Interviewer: The target is a nucleotidyltransferase from Alphaproteobacteria: MARVNHLVWRKQNEIERIARIIRACFEPEKVQAAQPGTIRRIILIGPYARRSWYEDRHTIQFSDYEFWIVVNHPAFKDERCWQRVRDVIDSELGNRCAVDFDIYSRADIRIAGIERDTFILDRIEAGITLYRASRDAPLNERERREAGR

The starting minibinder is: MPRERRLARLDPETRRVVEEIWRKPFEEVVRVVEEALGSDDAAGRRFVRRLLRKVRDGEDSDADLRSWISAYVANLQYSDPEKVRRLLRLLG

Computed backbone of the complex, before any changes:
């Protein structure tokens, strides 16, 4: 992923694999309630996006990977869905990857825009987008302008 | 400050907790969240660890953290309503 080129290869690979696992966990054939396109965005935030991470290999202390996930329906904000995702990540990558999720629906973001909630809107802008579903509606003014070209 | 549209989407107990998160002193909100969520449950312990780290690091304003906590509490109304009731007992 070119947007995370500031990270060593192992970190880039882990982030890419996590993003693939998240998407795979919400494909219809793997999750009974899931629909195609349930995951709208996967956005890296926090230390690895800000370039302020730490890693201490002697004490096995690493900054957490933090992700903002946009889903198309509030039912998928349920922590039970995301516990399954964590279990898959733990199985495939081992316990070396502590991951944190912040889950928002398209409706949450629309209302945040109406209410001018800068926390939600600015963090989406500042993060590194790892995945955007085809034809997913713009999240902010910059994306709307780009779509209108 | 959560606006009317966001609050209207919450069940009554959750709405009350969110209102108290914005009303109470921030240090009290952090203490109550730690007490209510921090001891029994891996998900709650993860959230408390994240909160305490964000407070320690100082990169987010109090208002941003209240918004973040409120979003987590809004999700709890679906996944663990008993934690919402516990938060309400401690805040309200």
């Amino acid at each position: 992923m070119a947007r995370v080129n500031h990270l060593v290869w192992r970190k880039q690979n882990e982030i890419e694999r996590i993003a693939r696992i998240i998407r795979a966990c919400f494909e219809p054939e793997k999750v009974q309630a899931a629909q195609p396109g349930t995951i709208r965005r996967i956005i890296l935030i926090g230390p690895y996006a800000r370039r302020s991470w730490y890693e201490d290999r002697h004490t096995i202390q690493f900054s957490d990977y933090e992700f903002w996930i946009v889903v198309n329906h509030p039912a998928f904000k349920d922590e039970r869905c995301w516990q399954r995702v964590r279990d898959v990540i733990d199985s495939e990558l081992g316990n070396r990857c502590a991951v944190d999720f912040d889950i928002y629906s398209r409706a949450d973001i629309r209302i945040a825009g109406i209410e001018r909630d800068t926390f939600i809107l600015d963090r989406i802008e500042a993060g590194i987008t790892l995945y955007r579903a085809s034809r997913d509606a713009p999240l902010n003014e910059r994306e709307r302008r780009e779509a209108g070209r | 400050m959560p606006r009317e549209r966001r609050l209207a989407r919450l069940d009554p107990e959750t709405r009350r907790v969110v209102e108290e998160i914005w009303r109470k002193p921030f240090e009290e909100v952090v203490r109550v969240v730690e007490e209510a969520l921090g001891s029994d449950d891996a998900a709650g312990r993860r959230f408390v660890r994240r909160l305490l780290r964000k407070v320690r690091d100082g990169e987010d304003s109090d208002a941003d953290l209240r918004s973040w906590i409120s979003a987590y509490v809004a999700n709890l109304q679906y996944s663990d309503p008993e934690k919402v009731r516990r938060l309400l007992r401690l805040l309200g």

Designer: Every structure and binding verdict here comes from computed models, not from measurement.

Interviewer: The first trial makes the binder mutations R6→N and R46→E. R6 pairs with target E115 and D117, while R46 pairs with target E79 and lies near R86. Is the variant predicted to be affinity-enhancing, affinity-reducing or neutral?

Designer: Affinity-reducing in the prediction, so the start remains the template, the best design so far. No reliable bound arrangement emerges. Reversing the charge beside target E79 may cause repulsion, but the mutations can't be judged separately.

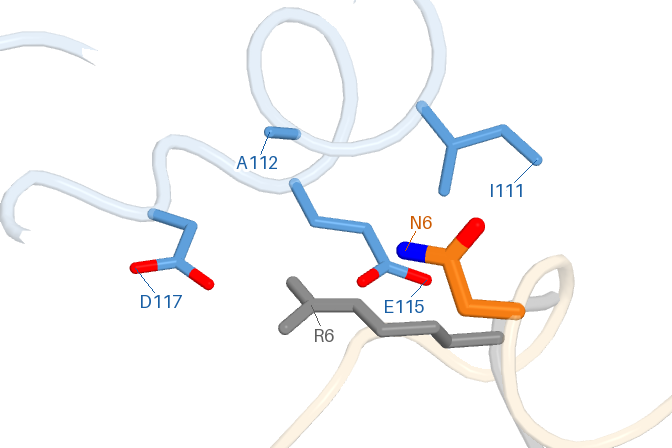
R6→N overlaid on the template's pose, with the old side chain gray, the new one orange, and target I111, E115 and D117 blue. Dashes in these pictures mark polar contacts in a single prediction; only those that persist from model to model count as bonds in the text.

Interviewer: Binder D64 and S67 rest against target F119, and S67 hydrogen-bonds to target D117. Is D64→E with S67→A a neutral change for binding?

Designer: No, it's predicted to be detrimental, and the binder's placement becomes uncertain. Alanine lacks serine's hydroxyl, and the longer glutamate may fit less well against the target's ring.

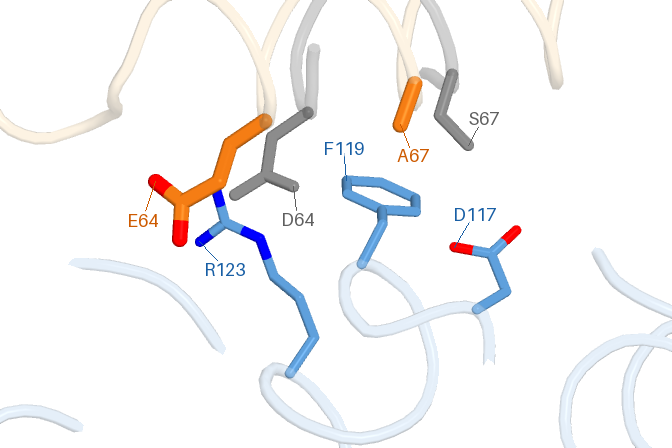
D64→E and S67→A beside target D117, F119 and R123.

Interviewer: Binder R49 forms a salt bridge with target D64, and binder N75 leans on target K77. Are R49→H and N75→L likely to reinforce the interaction?

Designer: No, they're expected to undermine it, and no dependable complex emerges. Histidine is shorter than arginine and mostly uncharged, so it is probably a poorer partner for an aspartate.

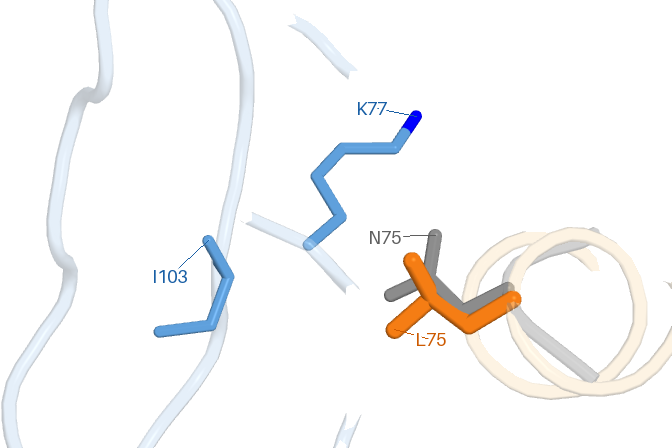
N75→L superimposed on the template's pose, near target K77 and I103.

Interviewer: Binder R3 hydrogen-bonds to the backbone of target E115, and binder R6 lies across target I111, E115 and D117. Any binding penalty from R3→H with R6→N?

Designer: Yes, a predicted penalty. The docking is too uncertain to show why, though removing positive charge beside this acidic patch may contribute.

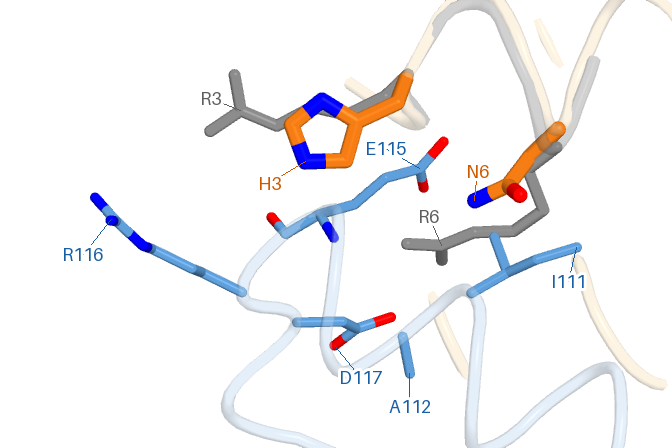
R3→H and R6→N overlaid on the template's pose, by target I111, E115 and D117.

Interviewer: How would you classify K54→T, E59→Q, D64→G and A71→V together? Binder K54 and E59 pair with target E66 and R50, while binder D64 and A71 touch target F119 and Y104, respectively.

Designer: As reducing predicted affinity, with no settled position on the target. The neutral replacements can't form salt bridges, and glycine may loosen the helix around position 64. Either could matter.

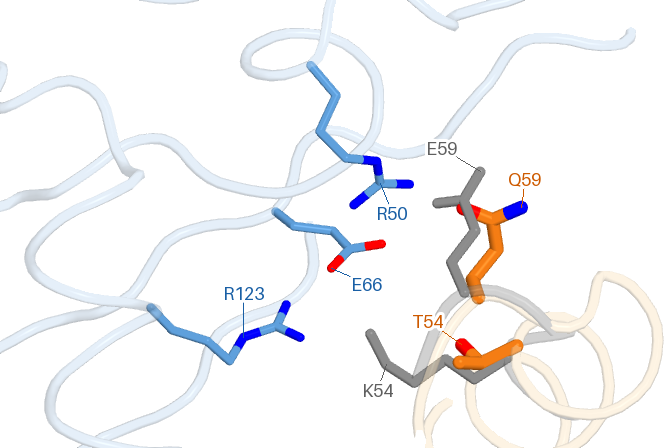
K54→T and E59→Q placed on the template's pose, with target R50, E66 and R123.

Interviewer: Binder E4 grazes target E115, R53 pairs with target E66 and D100, D60 pairs with target R123, and N75 touches target K77. Is combining E4→N, R53→N, D60→A and N75→I neutral?

Designer: No, it's computed to be detrimental, and the new contacts can't be trusted. Losing the complementary charges at binder positions 53 and 60 is a plausible cause.

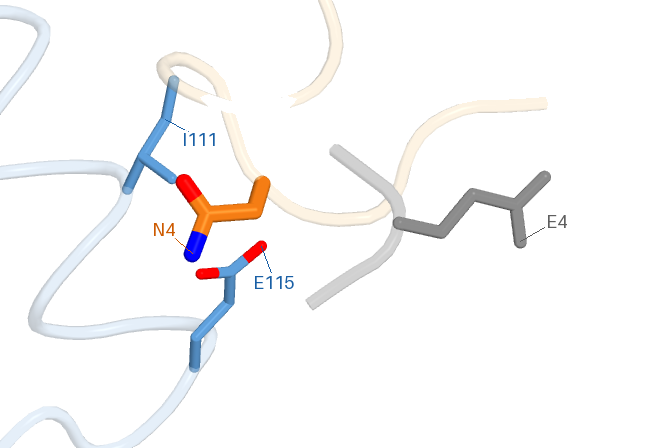
E4→N overlaid on the template's pose, near target I111 and E115.

Interviewer: Would R3→E, E4→F, R53→Y and S67→N reinforce binding? Binder R3 and E4 sit by target E115, R53 reaches target E66 and D100, and S67 meets target D117 and F119.

Designer: No, the prediction has them undermining it and leaves the binding mode unresolved. Tyrosine brings no positive charge to the target's acidic strands, and the new glutamate may repel target E115.

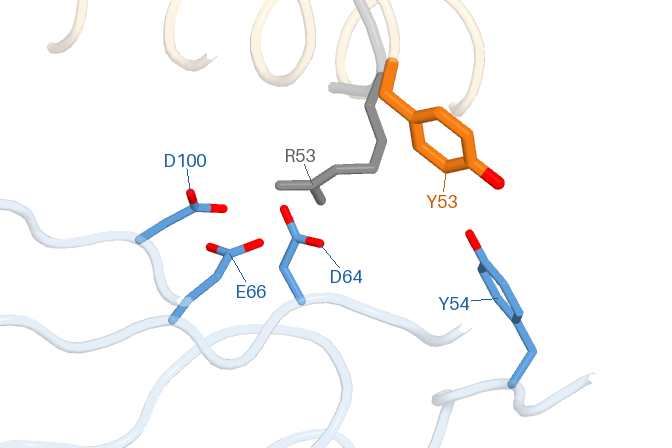
R53→Y superimposed on the template's pose, among target Y54, D64, E66 and D100.

Interviewer: The backbones of binder R5 and R6 hydrogen-bond to target E115, and R6 also pairs with target E115 and D117. Any penalty from R5→E with R6→F?

Designer: Yes, modelled binding suffers, and the binder finds no convincing placement. The pair makes this segment more negative beside target acids, which may be unfavorable, but neither mutation is isolated.

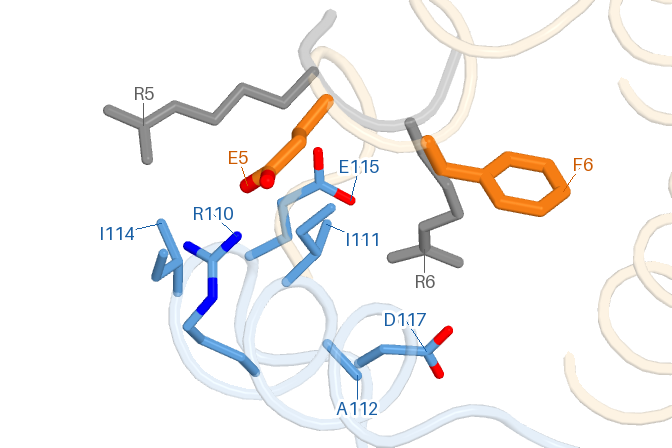
R5→E and R6→F overlaid on the template's pose, by target I111, I114, E115 and D117.

Interviewer: Binder R3 lies against target E115, and D60, in a binder loop, pairs with target R123. Does R3→G with D60→E enhance affinity, reduce it or leave it alone?

Designer: It's predicted to reduce it, with no trustworthy contacts to explain why. Glutamate keeps the charge, so if position 60 is responsible, the extra length may be the problem.

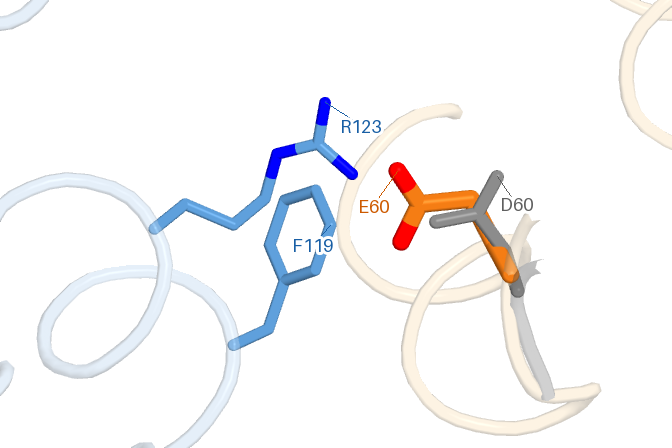
D60→E placed on the template's pose, beside target F119 and R123.

Interviewer: Is R53→K with A63→P neutral? Binder R53 bridges target E66 and D100, while binder A63 has no consistent partner on the target.

Designer: No, it's expected to be detrimental, and the complex is poorly defined. Proline may distort the helix that faces target F119, and lysine offers less reach and hydrogen bonding than arginine.

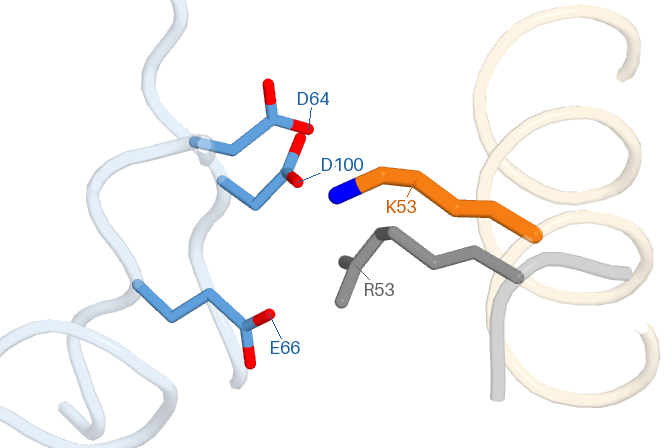
R53→K near target D64, E66 and D100.

Interviewer: Binder R3 rests on target E115 and bonds to its backbone, while binder R5 bonds to it through its own backbone. Are R3→G and R5→K likely to reinforce the interaction?

Designer: Yes, the predicted gain is large, and this becomes the template. G3 and K5 both make backbone hydrogen bonds to target E115, and K5 lies against target I114, though binder R6 stops packing against E115. Glycine's flexibility may help the backbone settle while lysine's carbon chain covers the isoleucine. R3→G also appeared with D60→E, which casts suspicion on D60→E for that loss.

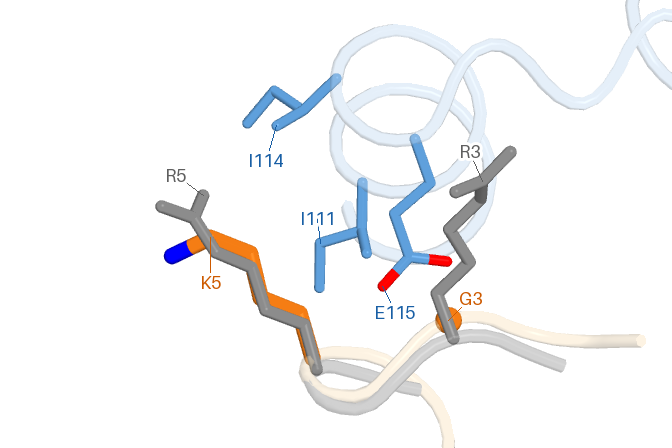
R3→G and R5→K beside target I111, I114 and E115.

Interviewer: Any penalty from K5→R, R9→Q, A71→R and Y72→K? Binder K5 touches target I114 and E115, R9 touches target I111, A71 touches target Y104, and Y72 has no lasting contact.

Designer: None; it's a large predicted bonus, and all are carried into the template. R71 stretches across target Y104, F119 and I120 and pairs with target D117. R5 covers target I114 and E115, while Q9 and K72 only brush target I111 and E79. Binder R53 and R56 gain hydrogen bonds to target Y54, and R53 to the backbone of target F62, but binder R50 and R53 let go of target E66. R71 plausibly helps by spanning a hydrophobic patch to reach an acid, although it isn't tested alone.

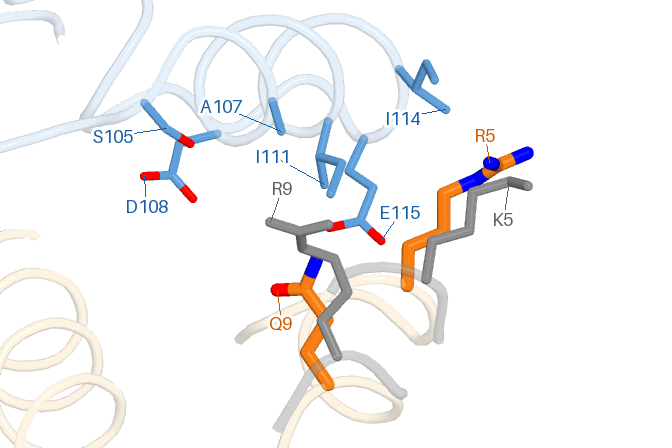
K5→R and R9→Q with target D108, I111, I114 and E115.

Interviewer: Binder R49 pairs with target D64 and D100, and binder R50 with target D100 and D102. Binder R56 bonds to target Y54, and binder E59 to target R50 and S52. How do R49→I, R50→V, R56→Q and E59→F affect affinity?

Designer: They sharply reduce it in the prediction, and no credible docking remains. Hydrophobic replacements probably leave the target's charged groups covered without partners.

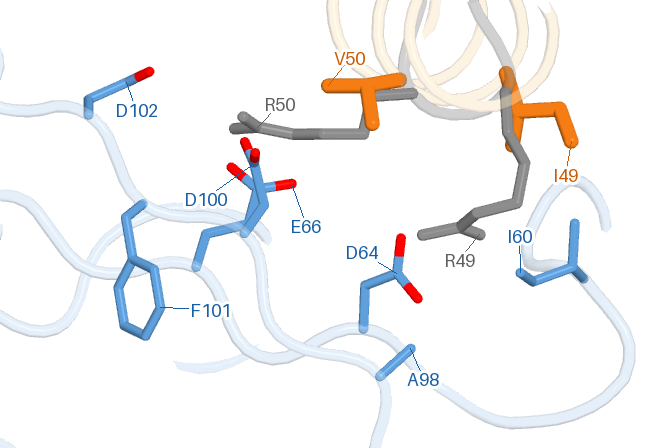
R49→I and R50→V facing target D64, E66, D100 and D102.

Interviewer: Is the set E4→N, R6→H, R50→K and K54→H neutral? Binder E4 skims target E115, R6 pairs with target D117, R50 with target D100 and D102, and K54 with target E66.

Designer: No, it's modelled as highly detrimental. N4 and H6 make backbone bonds to target E115, but H6 doesn't pair with target D117. K50 pairs only with target D102, and H54 hardly reaches target E66. Binder R53 returns to E66, and it and R56 release target Y54. Thinner charge pairing along the acidic strands may account for the drop.

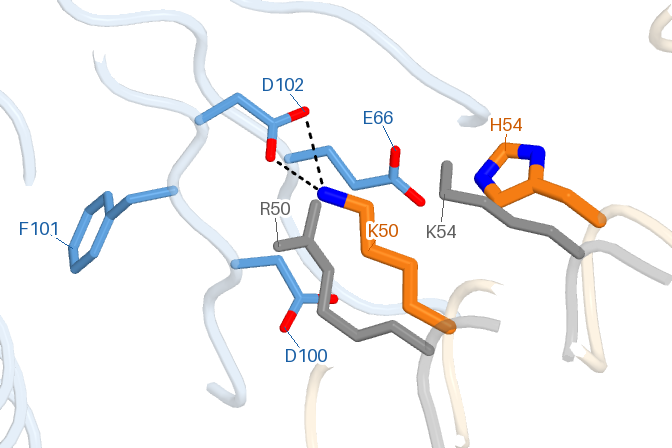
R50→K and K54→H by target E66, D100 and D102.

Interviewer: Binder R5 lies on target I114 and E115, with a backbone bond to the latter, and binder R56 bonds to target Y54. Would R5→P and R56→K strengthen the interaction?

Designer: No, they're expected to weaken it greatly. Neither new residue holds a contact. Binder G3 and R6 lose their backbone bonds to target E115, and R6 switches its salt bridge from target D117 to E115. Proline has no backbone NH to donate and restricts the chain, so it may dislodge the whole segment.

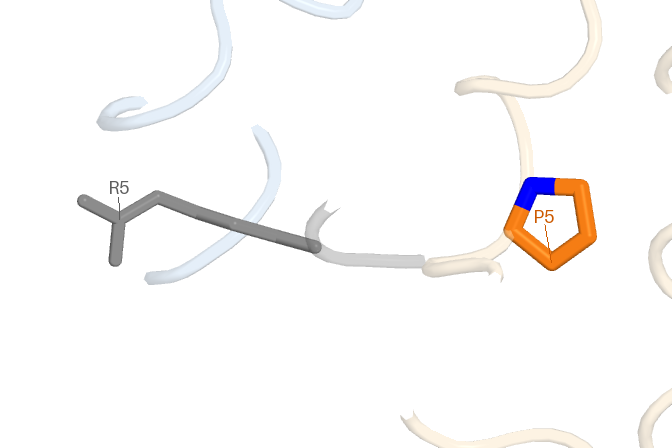
R5→P, with the template binder overlaid on the new pose and no target residue near enough to draw.

Interviewer: Binder E4 and Q9 lightly touch target E115 and I111. Binder R6 and R71 both pair with target D117, and R71 covers the hydrophobic patch. Any cost to E4→L, R6→G, Q9→F and R71→L?

Designer: Yes, a heavy predicted penalty. L71 still covers target Y104, F119 and I120, but neither it nor G6 pairs with D117. L4 and F9 find no regular partner. G6 keeps its backbone bond to target E115, while binder G3 and R5 lose theirs. Leaving D117 unpaired and loosening the first helix may both contribute.

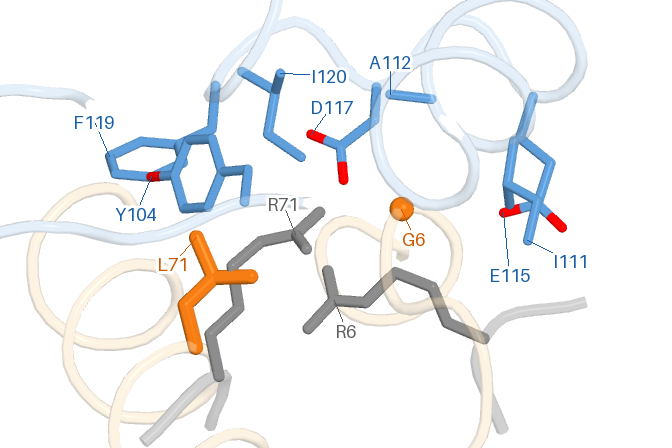
R6→G and R71→L among target Y104, E115, D117, F119 and I120.

Interviewer: Binder R50 forms salt bridges with target D100 and D102, and binder D60 with target R123. Is the variant with R50→N and D60→Q affinity-enhancing, affinity-reducing or neutral?

Designer: Strongly affinity-reducing by prediction, with no clear picture of how the binder sits. Both amides can hydrogen-bond, but neither carries a charge, so they probably can't stand in for the salt bridges.

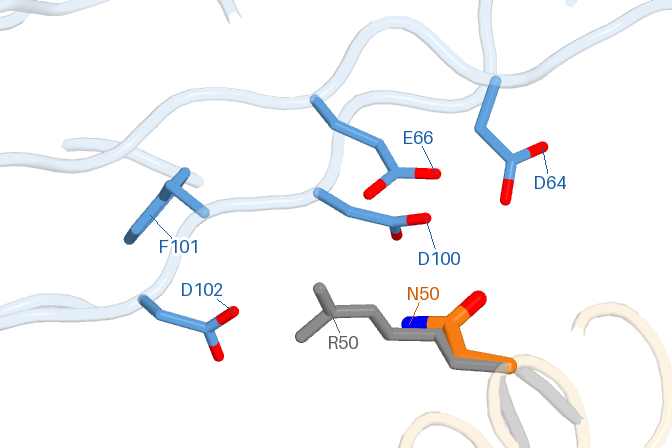
R50→N overlaid on the template's pose, near target D64, E66, D100 and D102.

Interviewer: Binder R6 has a backbone bond to target E115 and a salt bridge to target D117, and binder D57 rests on target Y54. Is R6→F with D57→E neutral as far as binding goes?

Designer: No, it's predicted to be beneficial, so it becomes the template. F6 keeps the backbone bond but gives up the salt bridge. E57 adds a hydrogen bond to target Y54, while binder R56 and E59 lose theirs to target Y54 and S52. Binder R53 settles against target D64, and R71 now pairs with target D108 as well as D117. Glutamate's reach may help, and R71 may make a charge at position 6 dispensable. The earlier R6→F variant lacked R71 and also carried R5→E.

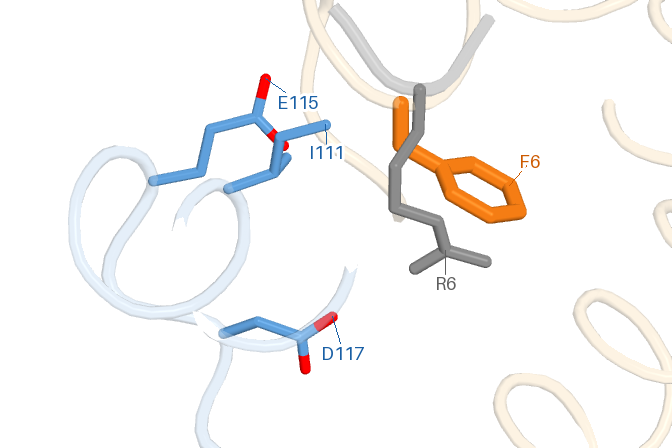
R6→F beside target I111, E115 and D117.

Interviewer: Which design ranks best overall?

Designer: That template, which is predicted to bind far better than the start. It carries R3→G, R6→F, R9→Q, D57→E, A71→R and Y72→K, with position 5 back at arginine. Its sequence is: MPGERFLAQLDPETRRVVEEIWRKPFEEVVRVVEEALGSDDAAGRRFVRRLLRKVREGEDSDADLRSWISRKVANLQYSDPEKVRRLLRLLG

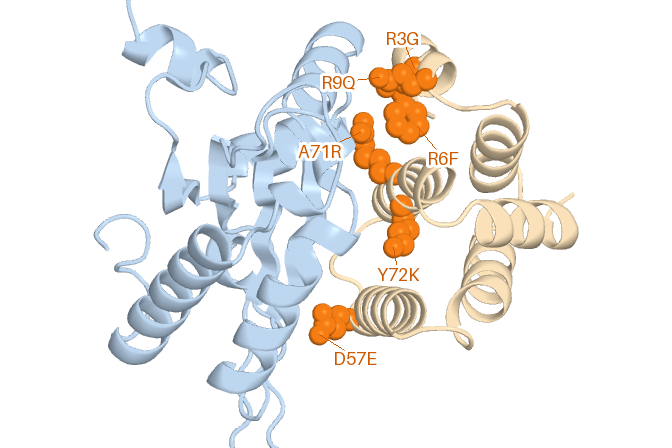
The whole final complex, with the target pale blue, the binder pale orange and the side chains that differ from the start as orange spheres.

Interviewer: What does this target want from a binder?

Designer: The predictions favor long, positive side chains facing target D64, E66, D100 and D102, supplied by binder R49, R50, R53 and K54. They favor arginine at binder position 71, covering target Y104, F119 and I120 while reaching D108 and D117. In the best model, binder D64, S67 and W68 also rest on target F119, binder D60 and D64 pair with target R123, and binder E57 bonds to target Y54. Binder positions 3 to 6 hold target E115 through their backbone, with glycine suiting position 3 and arginine or lysine at 5 covering target I114.

The predictions disfavor variants that strip charge from the positive cluster or position 71, replace binder D60, or put proline into a contacting helix. Because the mutations come in groups, each of these preferences remains an inference.